# A helical minibinder against a Massilia head-tail connector protein

The surface covered on this head-tail connector protein from Massilia has three parts: an N-terminal strand and loop, a helix mixing acidic and nonpolar side chains, and a helix end leading into a loop near the C-terminus. A 64-residue binder lays two helices across it. Every structure here is a prediction, and every outcome comes from scoring those modelled interfaces, not from measurement.

Target: MTTRLIAPPVGMAVSLSAARTAARLNGSDFDAELEIDILAITEDAEFEMQRAIITRSYLATLDRFEQRIRLAPSPLQSVTSIRYLDSDGVERTVPKEDYFVNSVATPGWVEPAIGKQWPAALLRTGAVNVEFISGYGANDGSTPAPIKKYLLAKIKEAYAPAGTATSPHLVRLLDPFKVYS

Starting binder: NRAERERYAARLRRLLRLAEEVYGAIEARRSSGDPEELARLEELYLRVIQVFAEVFERYLEAAR

The two are predicted to dock like this:
């Protein structure tokens, strides 16, 4: 199973104002670069934790249906669609009433509803595609405080004056949020 | 200086990963996505590549 982002994030995990302060930048001259660095540092933290911070859309691609499909990154908000190639190679969508979504588990998962089963799919690479949404919410107000502290510390480090040492301990702020498979 | 070079290298690795993720999102949406969303992804990709190029120049200058 491979999982990829399929849309830009709906907002930023830390505010541009907080990031400017962490970076020791005055005014807006570096905003274009800083916005990109915020996204890059955020994505790096998301990979480390196996969590989405800001609400994001993902596509999980599987070769065949599994009884229970685990969806990372966490936290799972919703499943947008489950599409598959049927045995004739025609793309179909599983009706939403035919599956159950557990968005409370870590990672979240989806399985057939009671009395239902997954449809027959073509046996080939990428025959099943699950589109889903994960994240804590739409803006920096939703970012958990320890994650926000980590992101701002990484921004400060990235913009630090020449000769400033890096800190190997910052990543430990993420330890409580890491999702292990 | 070595610490400065390492910080730029870390930024470049993160920017490269971001570029790869945005490119993957573009490809996932190319045939079936909202045209406005696709345009925003393409603009984001260009911005990421531009920032990567600027940071890469600084990385090279940090090598003495």
């Amino acid at each position: 199973m491979t999982t990829r982002l399929i849309a830009p994030p709906v907002g930023m995990a830390v505010s541009l104002s907080a990031a400017r302060t962490a970076a020791r930048l005055n005014g807006s001259d570096f905003d274009a670069e800083l916005e990109i660095d915020i996204l890059a540092i955020t994505e790096d933290a998301e990979f480390e934790m196996q969590r989405a911070i800001i609400t994001r859309s993902y596509l999980a691609t599987l070769d065949r249906f599994e009884q229970r499909i685990r969806l990372a990154p966490s936290p799972l908000q919703s499943v947008t669609s489950i599409r598959y190639l049927d045995s004739d190679g025609v793309e179909r969508t599983v009706p939403k009433e035919d599956y159950f979504v557990n968005s409370v588990a870590t990672p979240g998962w989806v399985e057939p509803a009671i009395g239902k089963q997954w449809p027959a799919a073509l046996l080939r690479t990428g025959a099943v595609n699950v589109e889903f949404i994960s994240g804590y919410g739409a803006n920096d107000g939703s970012t958990p405080a320890p994650i926000k502290k980590y992101l701002l510390a990484k921004i400060k480090e990235a913009y630090a004056p020449a000769g400033t040492a890096t800190s190997p301990h910052l990543v430990r702020l993420l330890d409580p949020f890491k999702v292990y498979s | 200086n070595r610490a400065e070079r390492e910080r730029y290298a870390a930024r470049l690795r993160r920017l490269l990963r971001l570029a790869e993720e945005v490119y993957g999102a573009i490809e996932a949406r190319r045939s079936s996505g909202d045209p406005e969303e696709l345009a925003r992804l393409e603009e984001l990709y260009l911005r990421v590549i531009q920032v990567f190029a600027e940071v890469f120049e600084r990385y090279l200058e940090a090598a003495r």

Each design changes the working design, the best binder so far, and is compared with it.

## Arg29Phe and Arg58Lys

Arg29, in the binder's first helix, packs against target Ile6, hydrogen-bonds to its backbone and forms a salt bridge with target Glu131. Arg58, in the second helix, pairs with target Glu33. The design scores below the working design. Lysine preserves its salt bridge, whereas phenylalanine keeps only the packing, so the missing polar contacts at 29 are the likelier cost.

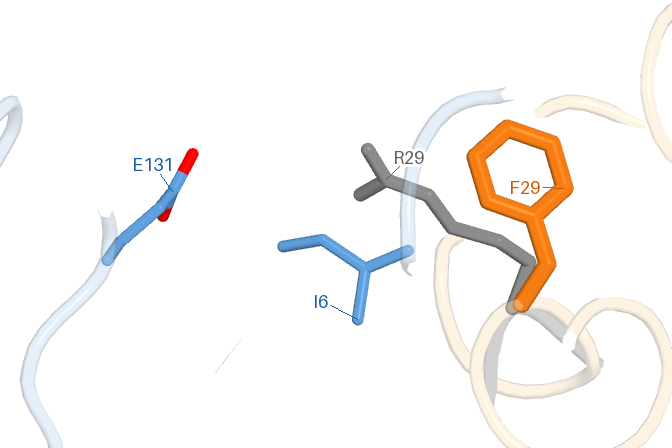
Arg29Phe beside target Ile6 and Glu131, with the old side chain gray, the new one orange and target residues blue. These views use one predicted model apiece and draw its polar contacts as dashes; only those that persist from model to model count as bonds in the text.

## Arg14Gln and Glu21Met

In the first helix, Arg14 lies on target Ala40, Ile41 and Asp44, near the like-charged Lys154. Glu21 rests on target Leu5 and Glu43, another like charge. This pair scores below the working design. Methionine retains its packing, but glutamine holds only Asp44, adding a hydrogen bond there. Lost nonpolar contact may outweigh the relief from repulsion.

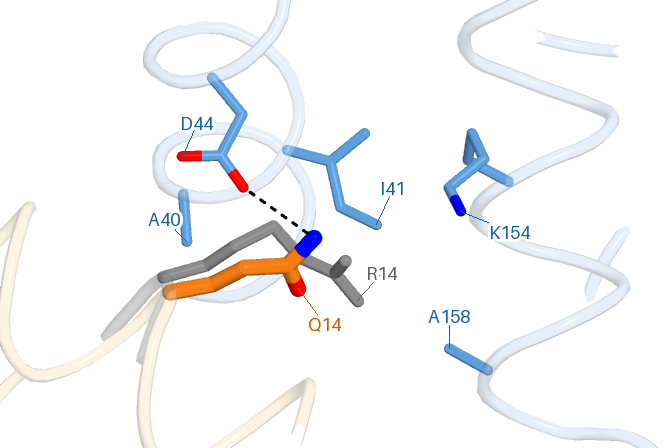
Arg14Gln with target Ala40, Ile41, Asp44 and Lys154.

## Arg11Asp and Arg17His

Both arginines belong to the first helix: Arg11 bridges target Glu33 and Asp37, and Arg17 pairs with target Asp44. The result scores far below the working design, and the model cannot place the binder reliably. Two positive charges leave an acidic face and a negative one arrives, which probably spoils the electrostatic match.

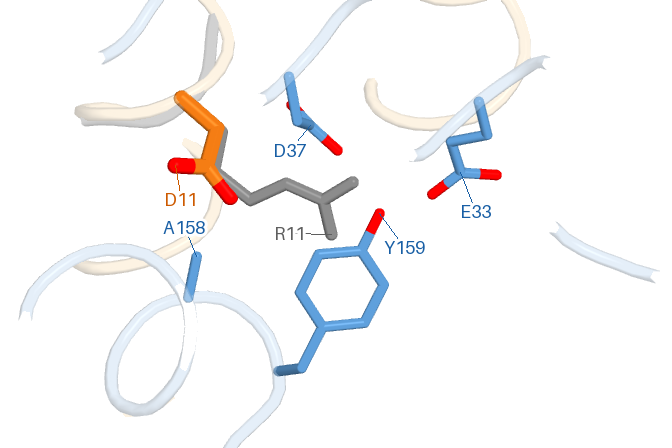
Arg11Asp, overlaid on the earlier pose, with target Glu33 and Asp37.

## Arg11Phe, Leu15Val and Ala25Met

Besides its salt bridges, Arg11 touches target Ala158. Further along the helix, Leu15 grazes target Ile36 and Ala25 meets target Ile6. Together the changes score far below the working design. Valine packs on target Ile36 and methionine on target Leu5. Phenylalanine lies against target Glu33 and Asp37 without balancing their charge, a plausible penalty even though binder Arg14 now pairs with Asp37.

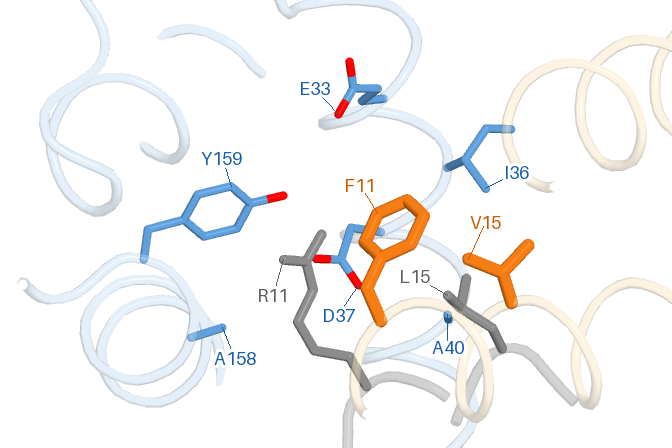
Arg11Phe and Leu15Val with target Glu33, Ile36 and Asp37.

## Arg7Glu, Leu15Ile and Ala25Val

Arg7, early in the first helix, hydrogen-bonds to the backbone of target Pro161 and Thr164. Leu15 and Ala25 sit by target Ile36 and Ile6, respectively. The combination scores below the working design. Isoleucine and valine both add packing, but glutamate only brushes the target's C-terminal loop, probably because a carboxylate cannot donate hydrogen bonds to backbone carbonyls.

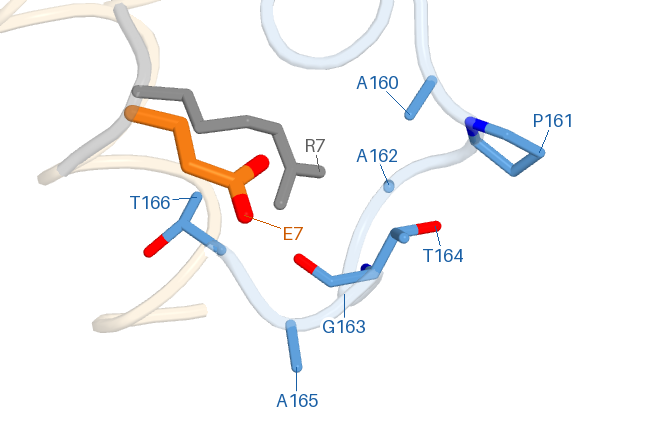
Arg7Glu beside the target loop from Ala160 to Thr166.

## Arg7Tyr, Glu21Val and Arg47His

Arg7 holds that loop, Glu21 touches target Leu5, and Arg47 in the second helix pairs with target Glu35 while packing on Ile36. This design scores far below the working design. The binder shifts: tyrosine meets target Phe30, valine finds no stable partner, and histidine keeps only Ile36. Losing several anchors together may explain the movement.

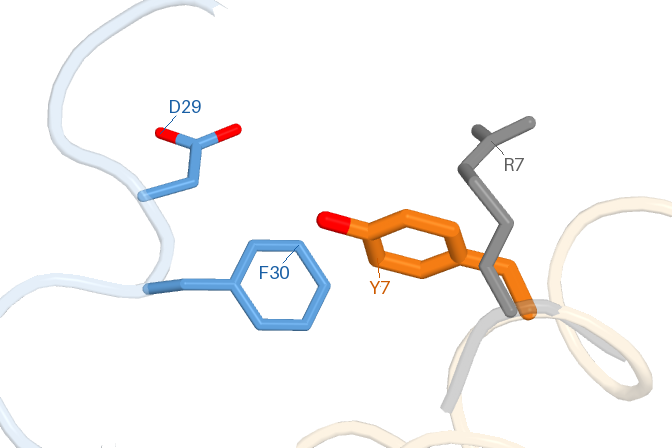
Arg7Tyr with target Asp29 and Phe30, the earlier binder overlaid on the new pose.

## Arg7Gln, Glu21Gln and Arg29Ser

The original residues touch the target's C-terminal loop, Leu5 and Ile6, respectively. Their replacement scores below the working design. Gln7 hydrogen-bonds to the backbone of target Glu157, Ala158 and Ala160. However, Gln21 makes only faint contact, Ser29 makes none that lasts, and binder Ala25 and Ala28 leave target Ile6. The loss probably lies at this end of the interface.

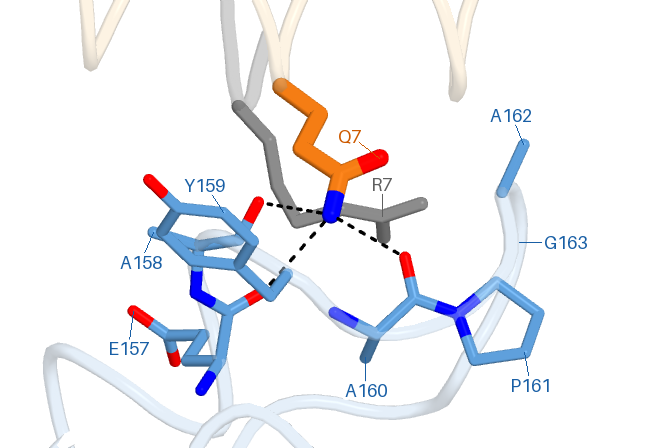
Arg7Gln with target residues Glu157 through Gly163.

## Arg7Pro and Val51Ile

Arg7 reaches the target loop, while Val51 in the second helix rests on target Glu33 and Ile36. The score falls below the working design's. Isoleucine keeps the same partners, but proline just skims target Ala162. It donates no hydrogen bond and may strain the helix, making it the likelier cause.

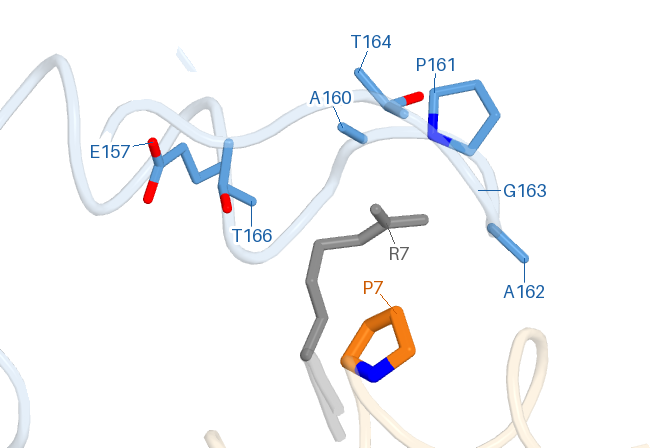
Arg7Pro near target Pro161, Ala162 and Thr164.

## Arg29Glu and Glu37Gly

Arg29 engages target Ile6 and Glu131, and Glu37 in the second helix lies on target Ala7 and Pro8. These changes score below the working design. Glycine loses contact, and Glu29 hardly reaches Ile6. Reversing the charge near Glu131 plausibly loosens this edge.

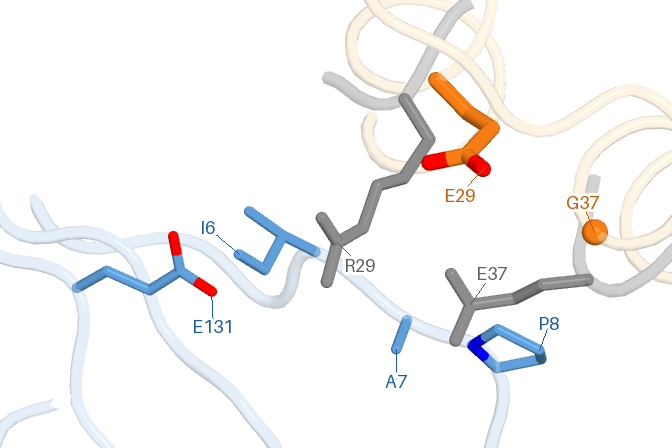
Arg29Glu and Glu37Gly with target Ile6, Ala7, Pro8 and Glu131.

## Arg14Gln, Leu44Thr and Arg47Asn

Arg14 covers target Ala40 and Ile41. In the second helix, Leu44 grazes target Pro8, Ile36 and Leu39, and Arg47 pairs with target Glu35. The design scores far below the working design, with no dependable binding arrangement. Shorter polar side chains probably give up too much packing, along with a salt bridge.

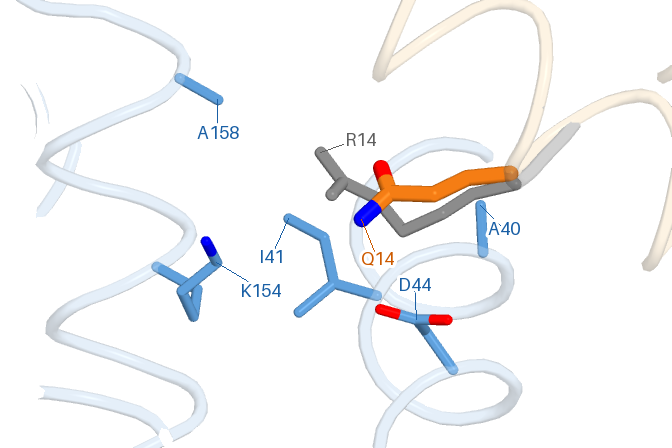
Arg14Gln near target Ala40, Ile41 and Asp44.

## Arg14Met and Arg47Leu

These arginines lie on target Ala40 and Ile41, and on target Glu35 and Ile36, respectively. The new pair scores below the working design. Methionine preserves the packing at 14 and leucine still touches Ile36, which leaves the lost Glu35 salt bridge as a likely cost.

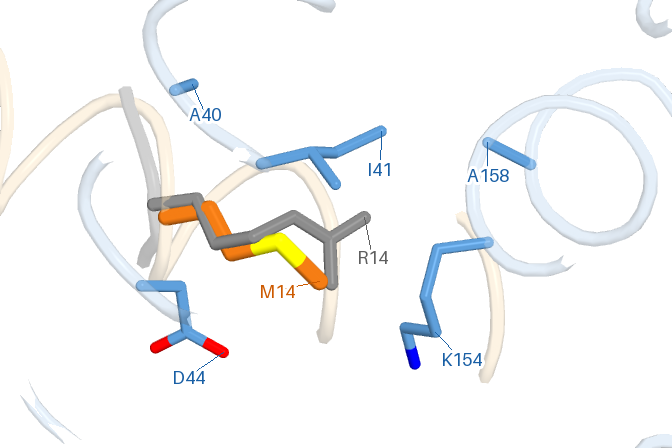
Arg14Met with target Ala40, Ile41, Asp44 and Lys154.

## Ala25Met and Arg58Met

Ala25 touches target Ile6, and Arg58 pairs with target Glu33. With both methionines, the binder scores below the working design. Met25 spreads across target Leu5 through Pro8, but Met58 finds no lasting partner and binder Arg11 also releases Glu33. The added packing apparently cannot repay leaving that acid unpaired.

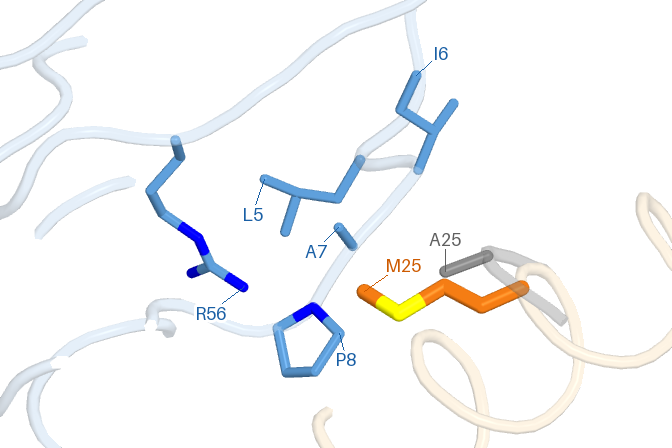
Ala25Met beside target Leu5, Ile6, Ala7 and Pro8.

## Leu15Lys, Arg17Gly and Glu37Asn

Leu15 sits near target Ile36 and Ala40, Arg17 pairs with target Asp44, and Glu37 touches target Ala7 and Pro8. This variant scores far below the working design, and its placement is uncertain. Lysine brings charge toward nonpolar surface, while glycine removes a salt bridge and tends to weaken helices. Either could be responsible.

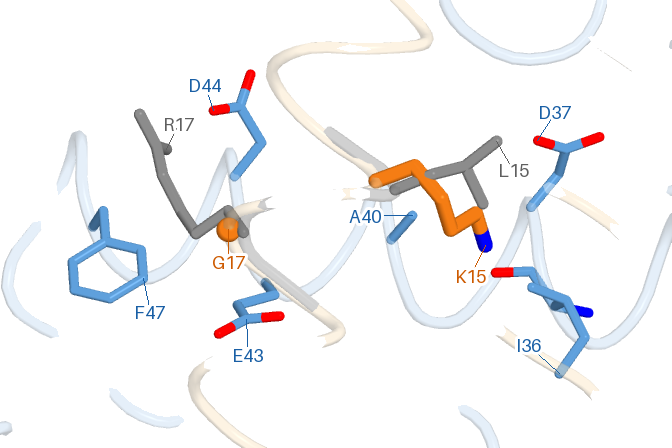
Leu15Lys and Arg17Gly, overlaid on the earlier pose, with target Ile36, Ala40, Glu43 and Asp44.

## Arg14Leu and Ala28Tyr

Arg14 packs on the target helix near target Lys154, and Ala28, late in the first helix, touches only target Ile6. The design scores above the working design and replaces it, carrying both changes forward. Leucine packs on target Ile41 and Asp44 without the charge repulsion. Tyrosine covers target Ile6 and Leu59 and hydrogen-bonds to target Glu131. The ring's wider reach may supply the gain, though neither change is tested alone.

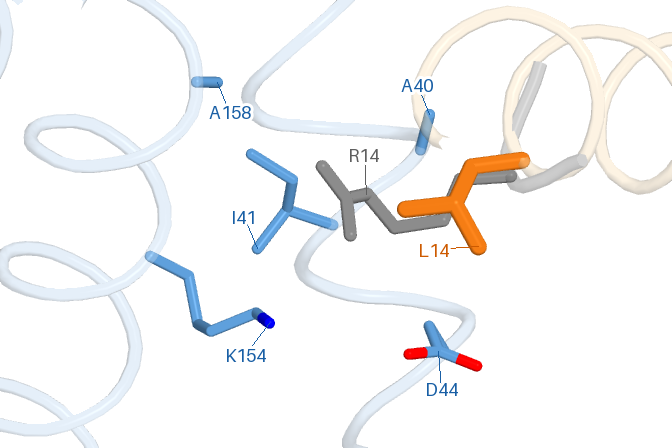
Arg14Leu with target Ala40, Ile41, Asp44 and Lys154.

## Arg7Gln, Leu15Ile and Glu37Asn

Arg7 now hydrogen-bonds to the backbone of target Ala160 and Pro161, Leu15 grazes target Ile36, and Glu37 touches target Ala7. This combination scores above the working design, and all three changes are kept. Glutamine bonds to the backbone of target Glu157, Ala158 and Ala160, isoleucine packs on Ile36, and asparagine makes only light contact. The amide's fit at the helix end and the firmer packing probably help. Each change appeared earlier in a lower-scoring design, so the accompanying changes evidently matter.

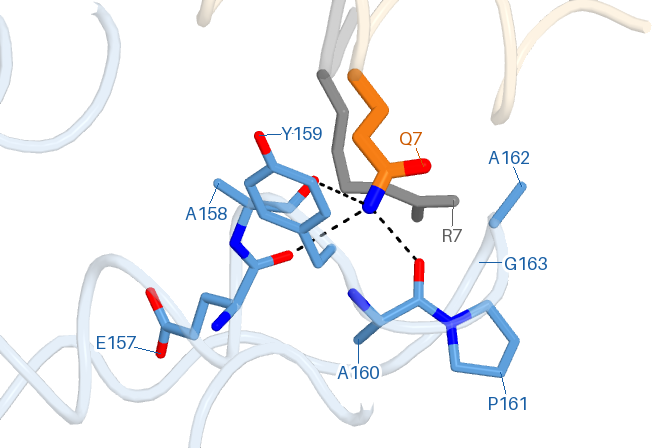
Arg7Gln beside target Glu157, Ala158 and Ala160.

## Glu4Leu and Ala25Thr

Glu4, near the start of the first helix, touches target Ala162, and Ala25 touches target Ile6. The design scores level with the working design, which stays. Both contacts persist, and threonine adds a hydrogen bond to the backbone of target Leu5. Binder Tyr28, however, loses a hydrogen bond it had been making to target Arg83, so gains and losses may cancel.

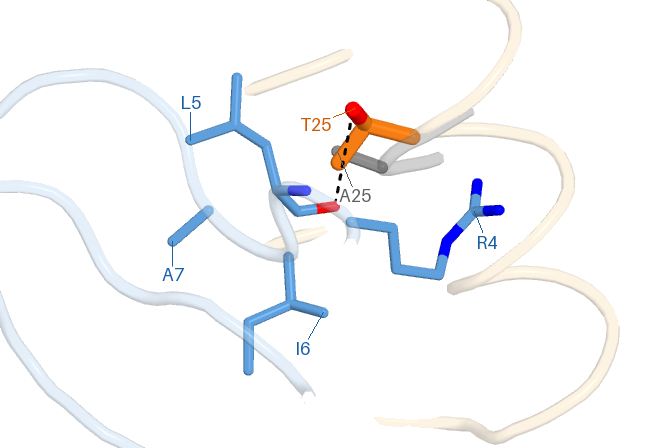
Ala25Thr with target Arg4, Leu5, Ile6 and Ala7.

## The final design

The best design carries Arg7Gln, Arg14Leu, Leu15Ile, Ala28Tyr and Glu37Asn. It scores far above the starting binder, and its interface is predicted with confidence.

Final binder: NRAEREQYAARLRLILRLAEEVYGAIEYRRSSGDPENLARLEELYLRVIQVFAEVFERYLEAAR

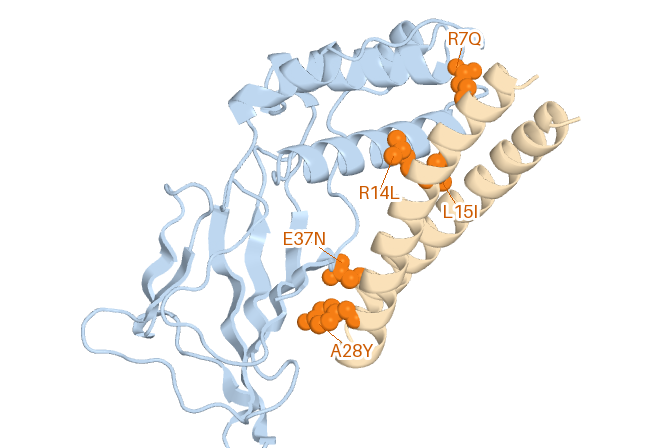
The final complex, with the target pale blue, the binder pale orange and changed side chains as orange spheres.

## What this target wants

Since changes always came in groups, individual preferences remain inferences. The predictions favor positive charge along the target's acidic helix: binder Arg11 for Glu33 and Asp37, Arg17 for Asp44, Arg47 for Glu35 and Arg58 for Glu33. Between those charges they favor aliphatic side chains, with binder Leu14 and Leu18 over target Ala40, and binder Ile15, Val48 and Val51 around target Ile36.

At one end of the site, the models favor a donor at binder position 7, such as glutamine, that reaches the target backbone around Ala160. At the other, they favor binder Tyr28 across target Arg4, Ile6 and Leu59, with binder Arg29 bonding to the Ile6 backbone. Larger residues at binder position 25 bring no demonstrated gain.

The patterns to avoid, by these predictions, are stripping arginines from their acidic partners, putting negative charge at binder positions 7, 11 or 29, and introducing proline or glycine at helical contact positions.